# A nanobody interface on a clostridial PadR regulator

The nanobody covered a surface of a PadR family transcriptional regulator from *Clostridium* formed by a short acidic loop, the helices around it and an adjacent strand. All structures and outcomes described here were computed, and they remain plausible predictions untested by experiment.

Target sequence: MDKELLKGFIDILILALLTKEDMYTYEISKVIMENSNGEITLGEGTLYPALKRFYSNGYVEYYWVEKDNNLVKRKYYKITDQGREYLNSKVNDFKRLTLLVNKFL

Starting nanobody: EVQLVESGGGLVQPGGSLTLSCAASGFTFGFYPMAWYRQAPGKKRELVAYILVSGRTNYMDSVKGRFTISRDNAKNSVYLQMNSLRAEDTAVYYCAKVDSFMRYTGTLEIDYWGQGTLVTVSS

This is the structural model for those sequences.
Amino acid sequence: MDKELLKGFIDILILALLTKEDMYTYEISKVIMENSNGEITLGEGTLYPALKRFYSNGYVEYYWVEKDNNLVKRKYYKITDQGREYLNSKVNDFKRLTLLVNKFL
Amino acid sequence: EVQLVESGGGLVQPGGSLTLSCAASGFTFGFYPMAWYRQAPGKKRELVAYILVSGRTNYMDSVKGRFTISRDNAKNSVYLQMNSLRAEDTAVYYCAKVDSFMRYTGTLEIDYWGQGTLVTVSS
């Protein structure tokens, strides 16, 4: 997958997944990679800045969960109502772009 | 078209075991939570167990320790292993595709239901 093309869809992929289940960063990356048959791999340099931007814009919140007998604390991300609205807007943009591109093919 | 096809039901004696299977098609299986529900005669349909996209699971209290939900995303299948069966487990068991998990209420929003498979526990 072309990385520059993927940047246009990152928000949709991450936020759509969070509508199904709250997750921490490893789970987000793993689920997307597995369900794209390895074609989409979100590294730390892509995933963390996106989540930080979503938090700053109010699209996600987070909370801490202890794991492995409280030796590991994990930051779980949860999509907000604002984030769901933003996701819907981006999905609509993607659909419109697809239709426009098809006109030139 | 979404299809959920349950199998594995039957007649079993108390204390016995059954494995239910649900073969799914028509959607990207690995992106959705899945659940098993059951309905005994004259009763409302009730949640038995669910498995989330991450693999995290939850069970109704009466089946904890006896039932295990699992999924195989490569085979587009969800399973319910039922051990130490009791007469009160007699019901039609339904596979369900979950559209969303509502964390605040703990509520599953169900998209599609299977046709069900009958489990009868009788001596």

Residues were numbered sequentially along each chain, without an antibody scheme. Initially, CDR1 lay against target Lys20, Val31 and Asn35, CDR2 met the loop from Glu21 to Met23, and CDR3 reached Lys20, Asp22, Tyr63 and Lys78. Each variant was built on the best design so far, the incumbent, and compared with it. Substitutions were carried forward only where stated.

## The CDR1 and CDR3 flanks

Predicted engagement of the target by the F31L variant intensified, and it became the incumbent. In CDR1, Phe31 had rested on target Val31 and Asn35, whereas leucine touched only Asn35. The smaller side chain may have suited this helix better, although the contacts alone did not explain the gain.

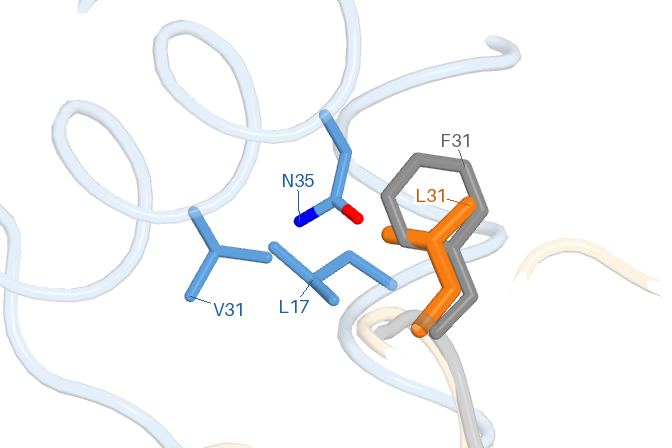
F31L beside target Val31 and Asn35, with the old side chain gray, the new one orange and target residues blue. The close-ups each come from a single predicted structure, whose polar contacts are dashed; only those that persist from model to model count as bonds in the text.

D99Q/F101L, when placed in the incumbent, favorably shifted modelled binding, and both CDR3 substitutions were retained. Gln99 gave up the aspartate's salt bridge and backbone hydrogen bond to target Lys20. The backbone at binder position 101 exchanged Lys20 for target Thr19 and Arg84, and binder Ser100 settled against Thr19. This reseating may have outweighed the lost charge pair.

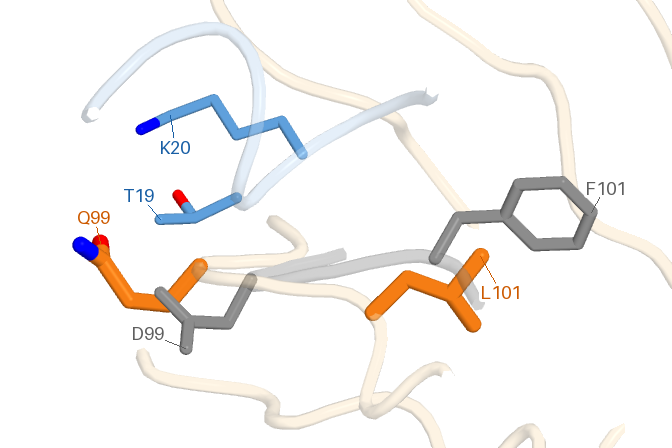
D99Q/F101L near target Thr19 and Lys20.

## CDR2 and the acidic loop

For R56Y/R103Y, the predicted outcome was a large loss of affinity. In CDR2, Arg56 had formed salt bridges with target Glu21 and Glu27 and hydrogen bonds with Tyr76 and the Asp22 backbone. In CDR3, Arg103 had paired with Asp22. With both positive charges removed, the nanobody could not be placed reliably.

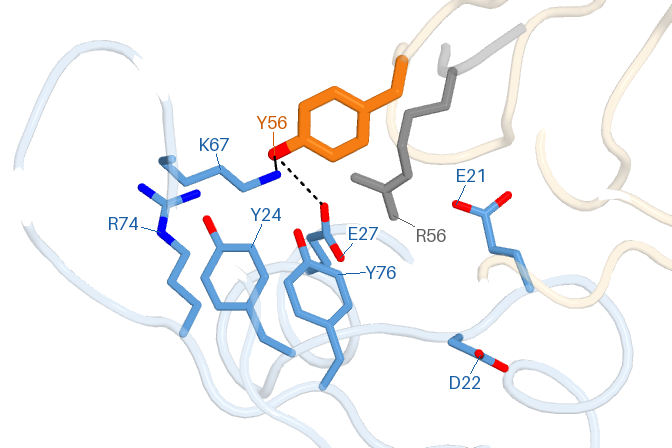
R56Y among target residues including Glu21, Asp22, Glu27 and Tyr76.

Taken on its own, R56Y appeared to disfavor predicted binding strongly. Tyrosine found no stable partner, and binder Thr28, Pro33 and Ser100 lost their respective contacts with target Asn35, Lys20 and Thr19, although new contacts arose elsewhere. A neutral ring presumably could not replace a guanidinium group bridging two carboxylates.

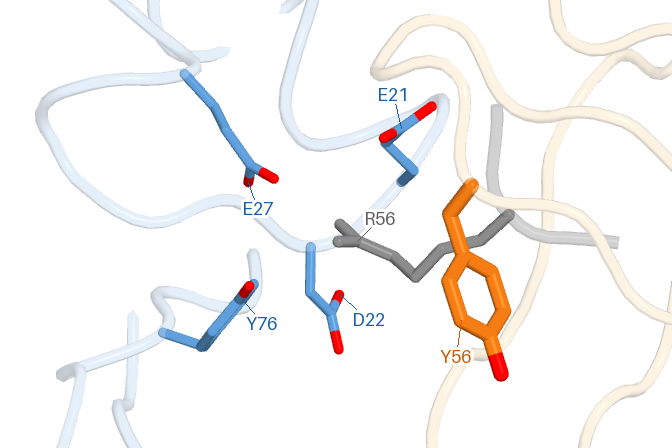
R56Y with target Glu21, Asp22, Glu27 and Tyr76.

Modelled engagement by the V53K variant waned sharply. Binder Val53 had lain against target Met23 and Val31 while its backbone bonded to Glu21. Lysine yielded no dependable pose, perhaps because it brought a long, charged side chain onto a nonpolar patch.

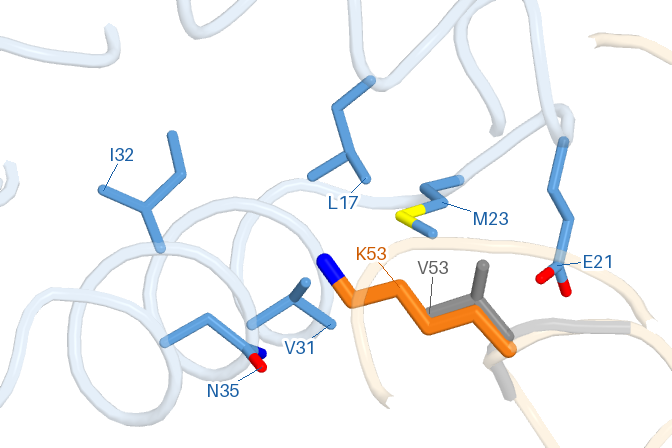
V53K laid onto the incumbent's pose, near target Glu21, Met23 and Val31.

## Around target Thr19, Glu21 and Asn35

Introducing G30L/S100G shifted computed binding very unfavorably. In CDR1, Leu30 reached target Asn35, which glycine had only grazed, but Gly100 in CDR3 lost the serine's packing against target Thr19. The backbone bond from binder Leu101 to Thr19 also disappeared, suggesting that glycine loosened the loop, though its effect was not isolated.

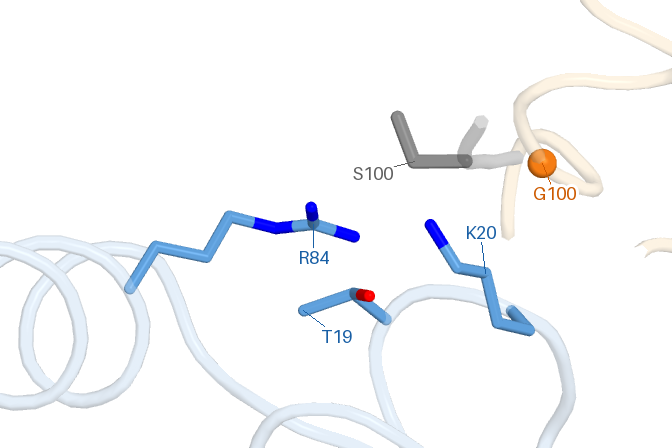
S100G beside target Thr19, Lys20 and Arg84.

The prediction for G30N/S54V was a loss of affinity. Binder Asn30 scarcely met target Asn35. In CDR2, Val54 kept the backbone bond to target Glu21 and touched Glu27, but lacked the hydroxyl through which serine had also bonded to Glu21. That loss may have contributed, as may the loss of CDR3 contacts with target Thr19.

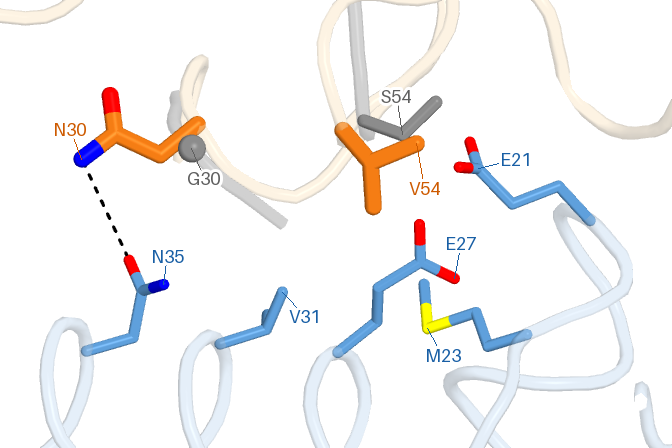
G30N/S54V with target Glu21, Glu27 and Asn35.

Taken together, R56T/L101Y appeared to disfavor binding in the model. Threonine, short and neutral, kept none of the arginine's contacts, while the backbone of binder Tyr101 bonded to target Lys20 instead of Thr19 and Arg84. Either change could have been costly.

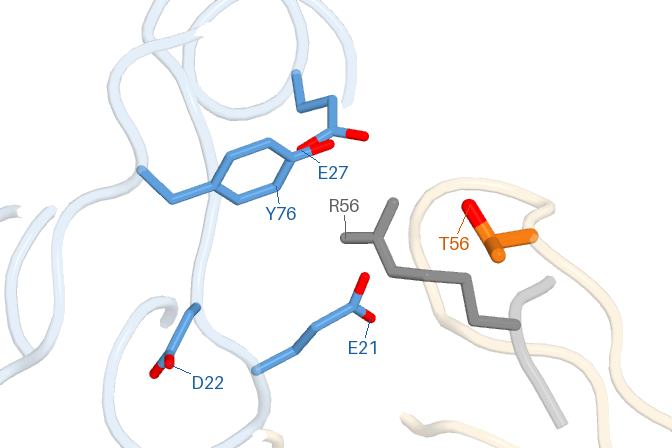
R56T near target Glu21, Asp22, Glu27 and Tyr76.

Predicted engagement by the R56V/R103Q variant fell steeply. No credible pose emerged once both arginines were neutralized, consistent with the removal of their salt bridges to target Glu21, Glu27 and Asp22.

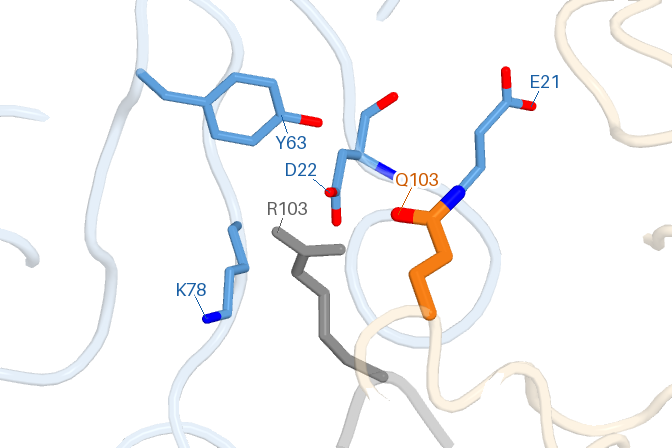
R103Q laid onto the incumbent's pose, near target Asp22, Tyr63 and Lys78.

S54H/R56K, when placed in the incumbent, shifted expected binding far in the unfavorable direction, and the pose again became uncertain. Lysine preserved the charge at binder position 56 but lacked arginine's planar array of hydrogen-bond donors, while histidine replaced the small hydroxyl beside target Glu21 with a ring. Their effects could not be separated.

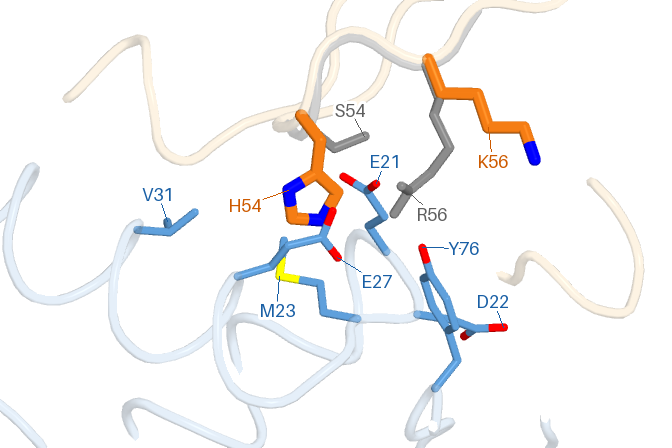
S54H/R56K laid onto the incumbent's pose, near target Glu21, Glu27 and Tyr76.

For Y32T/L52Y, a large loss of affinity was predicted. In CDR1, Thr32 lost the tyrosine's contact with target Lys20, whereas Tyr52 in CDR2 still lay against Glu21, as leucine had. The nanobody shifted and shed contacts at Thr28, Pro33 and Ser100, possibly because bulk had moved from one loop to the other.

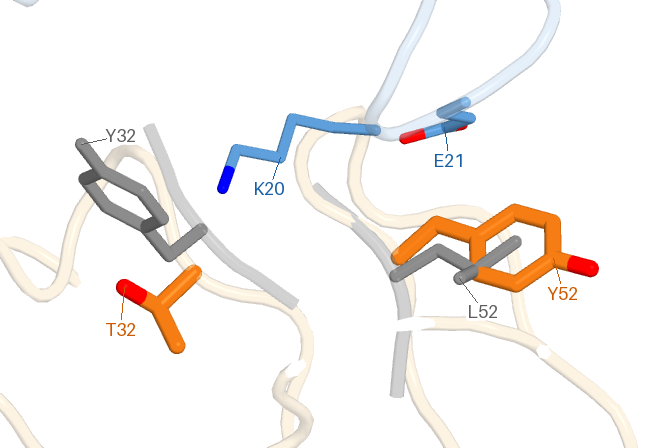
Y32T/L52Y beside target Lys20 and Glu21.

As a pair, G30Q/S54T appeared to favor modelled binding, and this variant became the incumbent. Binder Gln30 was long enough to hydrogen-bond to target Asn35, although binder Thr28 lost its contact there. Thr54 preserved the serine's hydrogen bonds to target Glu21 and added packing against Glu21 and Glu27, plausibly through its extra methyl group. Either substitution could have supplied the gain.

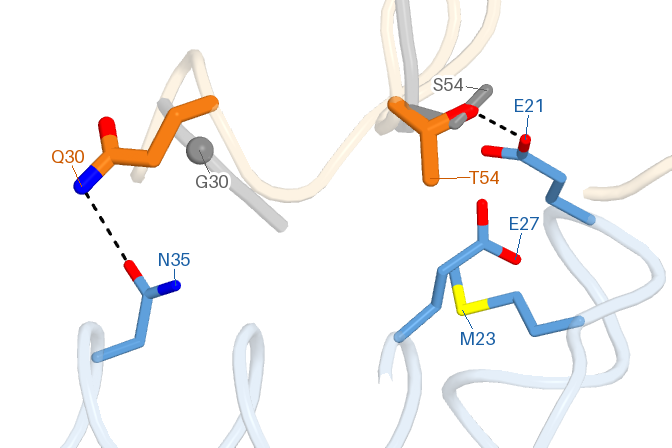
G30Q/S54T with target Glu21, Glu27 and Asn35.

## The target loop and its margins

Computed engagement by the L52R/R103D variant waned markedly. Binder Arg52 rested on target Glu21 as leucine had, without gaining a salt bridge. Binder Arg103 had only brushed Lys78 and Asp81 in this incumbent, but aspartate put a negative charge near target Asp22, so repulsion may have contributed.

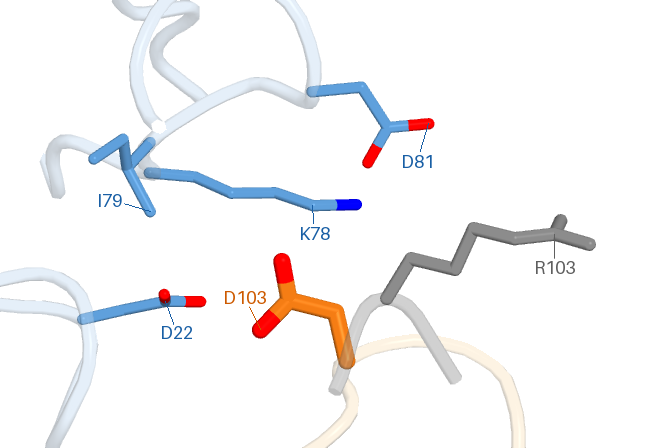
R103D near target Asp22, Lys78 and Asp81.

Placing T54K in the incumbent shifted predicted binding very unfavorably. Lysine kept the backbone bond to target Glu21 and also touched Met23, but it lost the hydroxyl's hydrogen bond and formed no salt bridge. Binder Val53 also left target Val31. Fit apparently mattered more here than complementary charge.

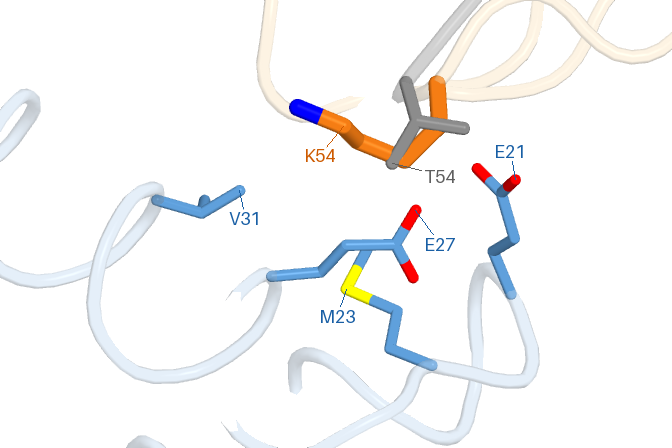
T54K among target Glu21, Met23, Glu27 and Val31.

The predicted outcome of P33Q was a large loss of affinity. In CDR1, Pro33 had pressed against target Lys20, and the glutamine variant could not be positioned with confidence. The rigid ring may have both supplied a compact contact and held the loop's shape.

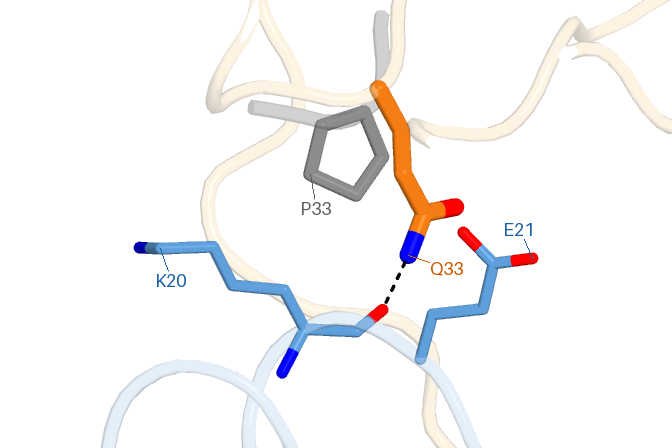
P33Q beside target Lys20 and Glu21.

Taken together, L31F/L101F appeared to disfavor computed binding strongly. The restored phenylalanines kept the leucines' contacts with target Asn35, Thr19 and Arg84. Binder Thr54 lost its packing against Glu27, but Gln30 and Gln99 gained contacts, leaving the size of the decline unexplained.

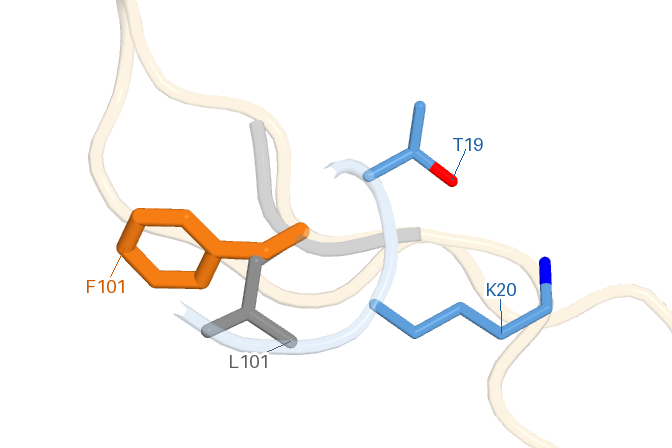
L101F near target Thr19 and Lys20.

Modelled engagement by the V98P/Q99L variant waned. Neither new CDR3 residue contacted the target steadily, and of their predecessors only Gln99 had grazed it. Neighboring Ser100 lost its contact with target Thr19, suggesting an indirect effect on loop shape.

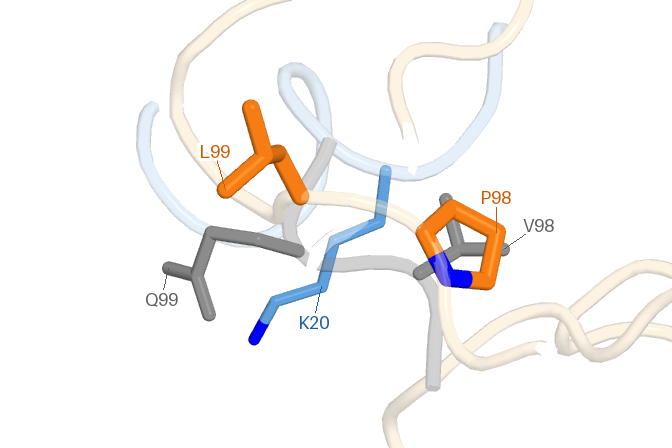
V98P/Q99L with target Lys20.

V53F/L101I, when introduced into the incumbent, shifted predicted binding sharply downward. Binder Phe53 kept the valine's contacts and spread onto target Lys20 and Glu21, while Ile101 preserved the leucine's backbone bonds. Binder Thr54 came away from Glu27, so the ring may have crowded CDR2, although a cost from isoleucine could not be excluded.

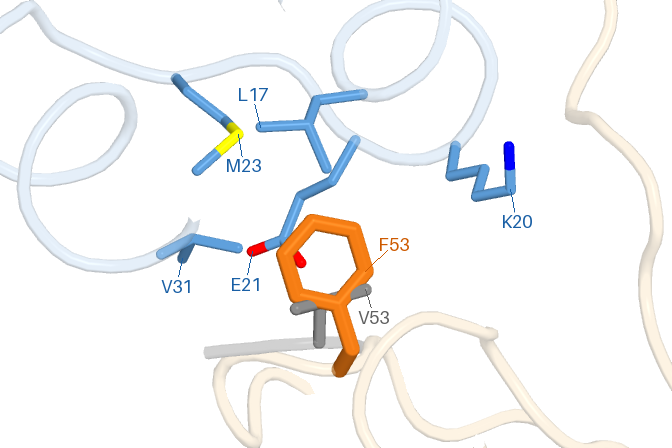
V53F among target Lys20, Glu21, Met23 and Val31.

## The interface as a whole

The best design carried G30Q/F31L/S54T/D99Q/F101L. Its predicted binding was far better than that of the starting nanobody, and its interface was modelled with confidence.

Final nanobody: EVQLVESGGGLVQPGGSLTLSCAASGFTFQLYPMAWYRQAPGKKRELVAYILVTGRTNYMDSVKGRFTISRDNAKNSVYLQMNSLRAEDTAVYYCAKVQSLMRYTGTLEIDYWGQGTLVTVSS

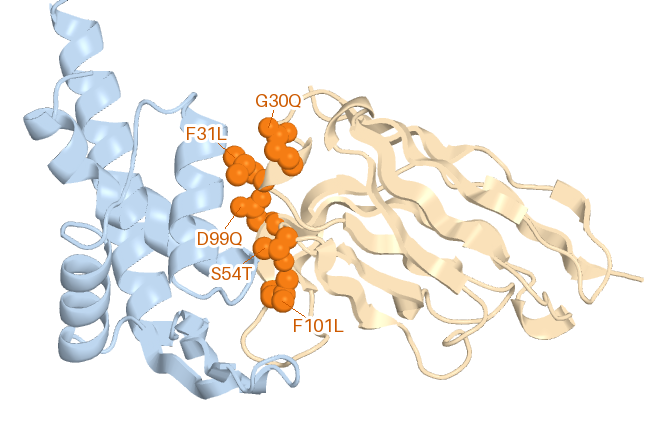
The final complex, with the target pale blue, the binder pale orange and side chains that differ from the start as orange spheres.

The predictions favored a binder anchored by CDR2 on the target's acidic loop. Arginine at position 56 bridged target Glu21 and Glu27, and every variant lacking it fared worse. Position 54 suited a small hydroxyl side chain bonded to Glu21, and position 53 a compact hydrophobic one against target Met23 and Val31, with Leu52 alongside.

In CDR1, the model preferred leucine to phenylalanine at 31 and proline to glutamine at 33. Support for binder Gln30 against target Asn35, Tyr32 against Lys20, and a Gln99–Ser100–Leu101 segment seated on Thr19 and Arg84 came only from paired substitutions. The predictions argued against lysine at 53 or 54 despite the acidic surroundings and, less directly, against aromatic bulk at 52, 53 or 101, an acid at 103, and changes that lifted CDR3 away from target Thr19.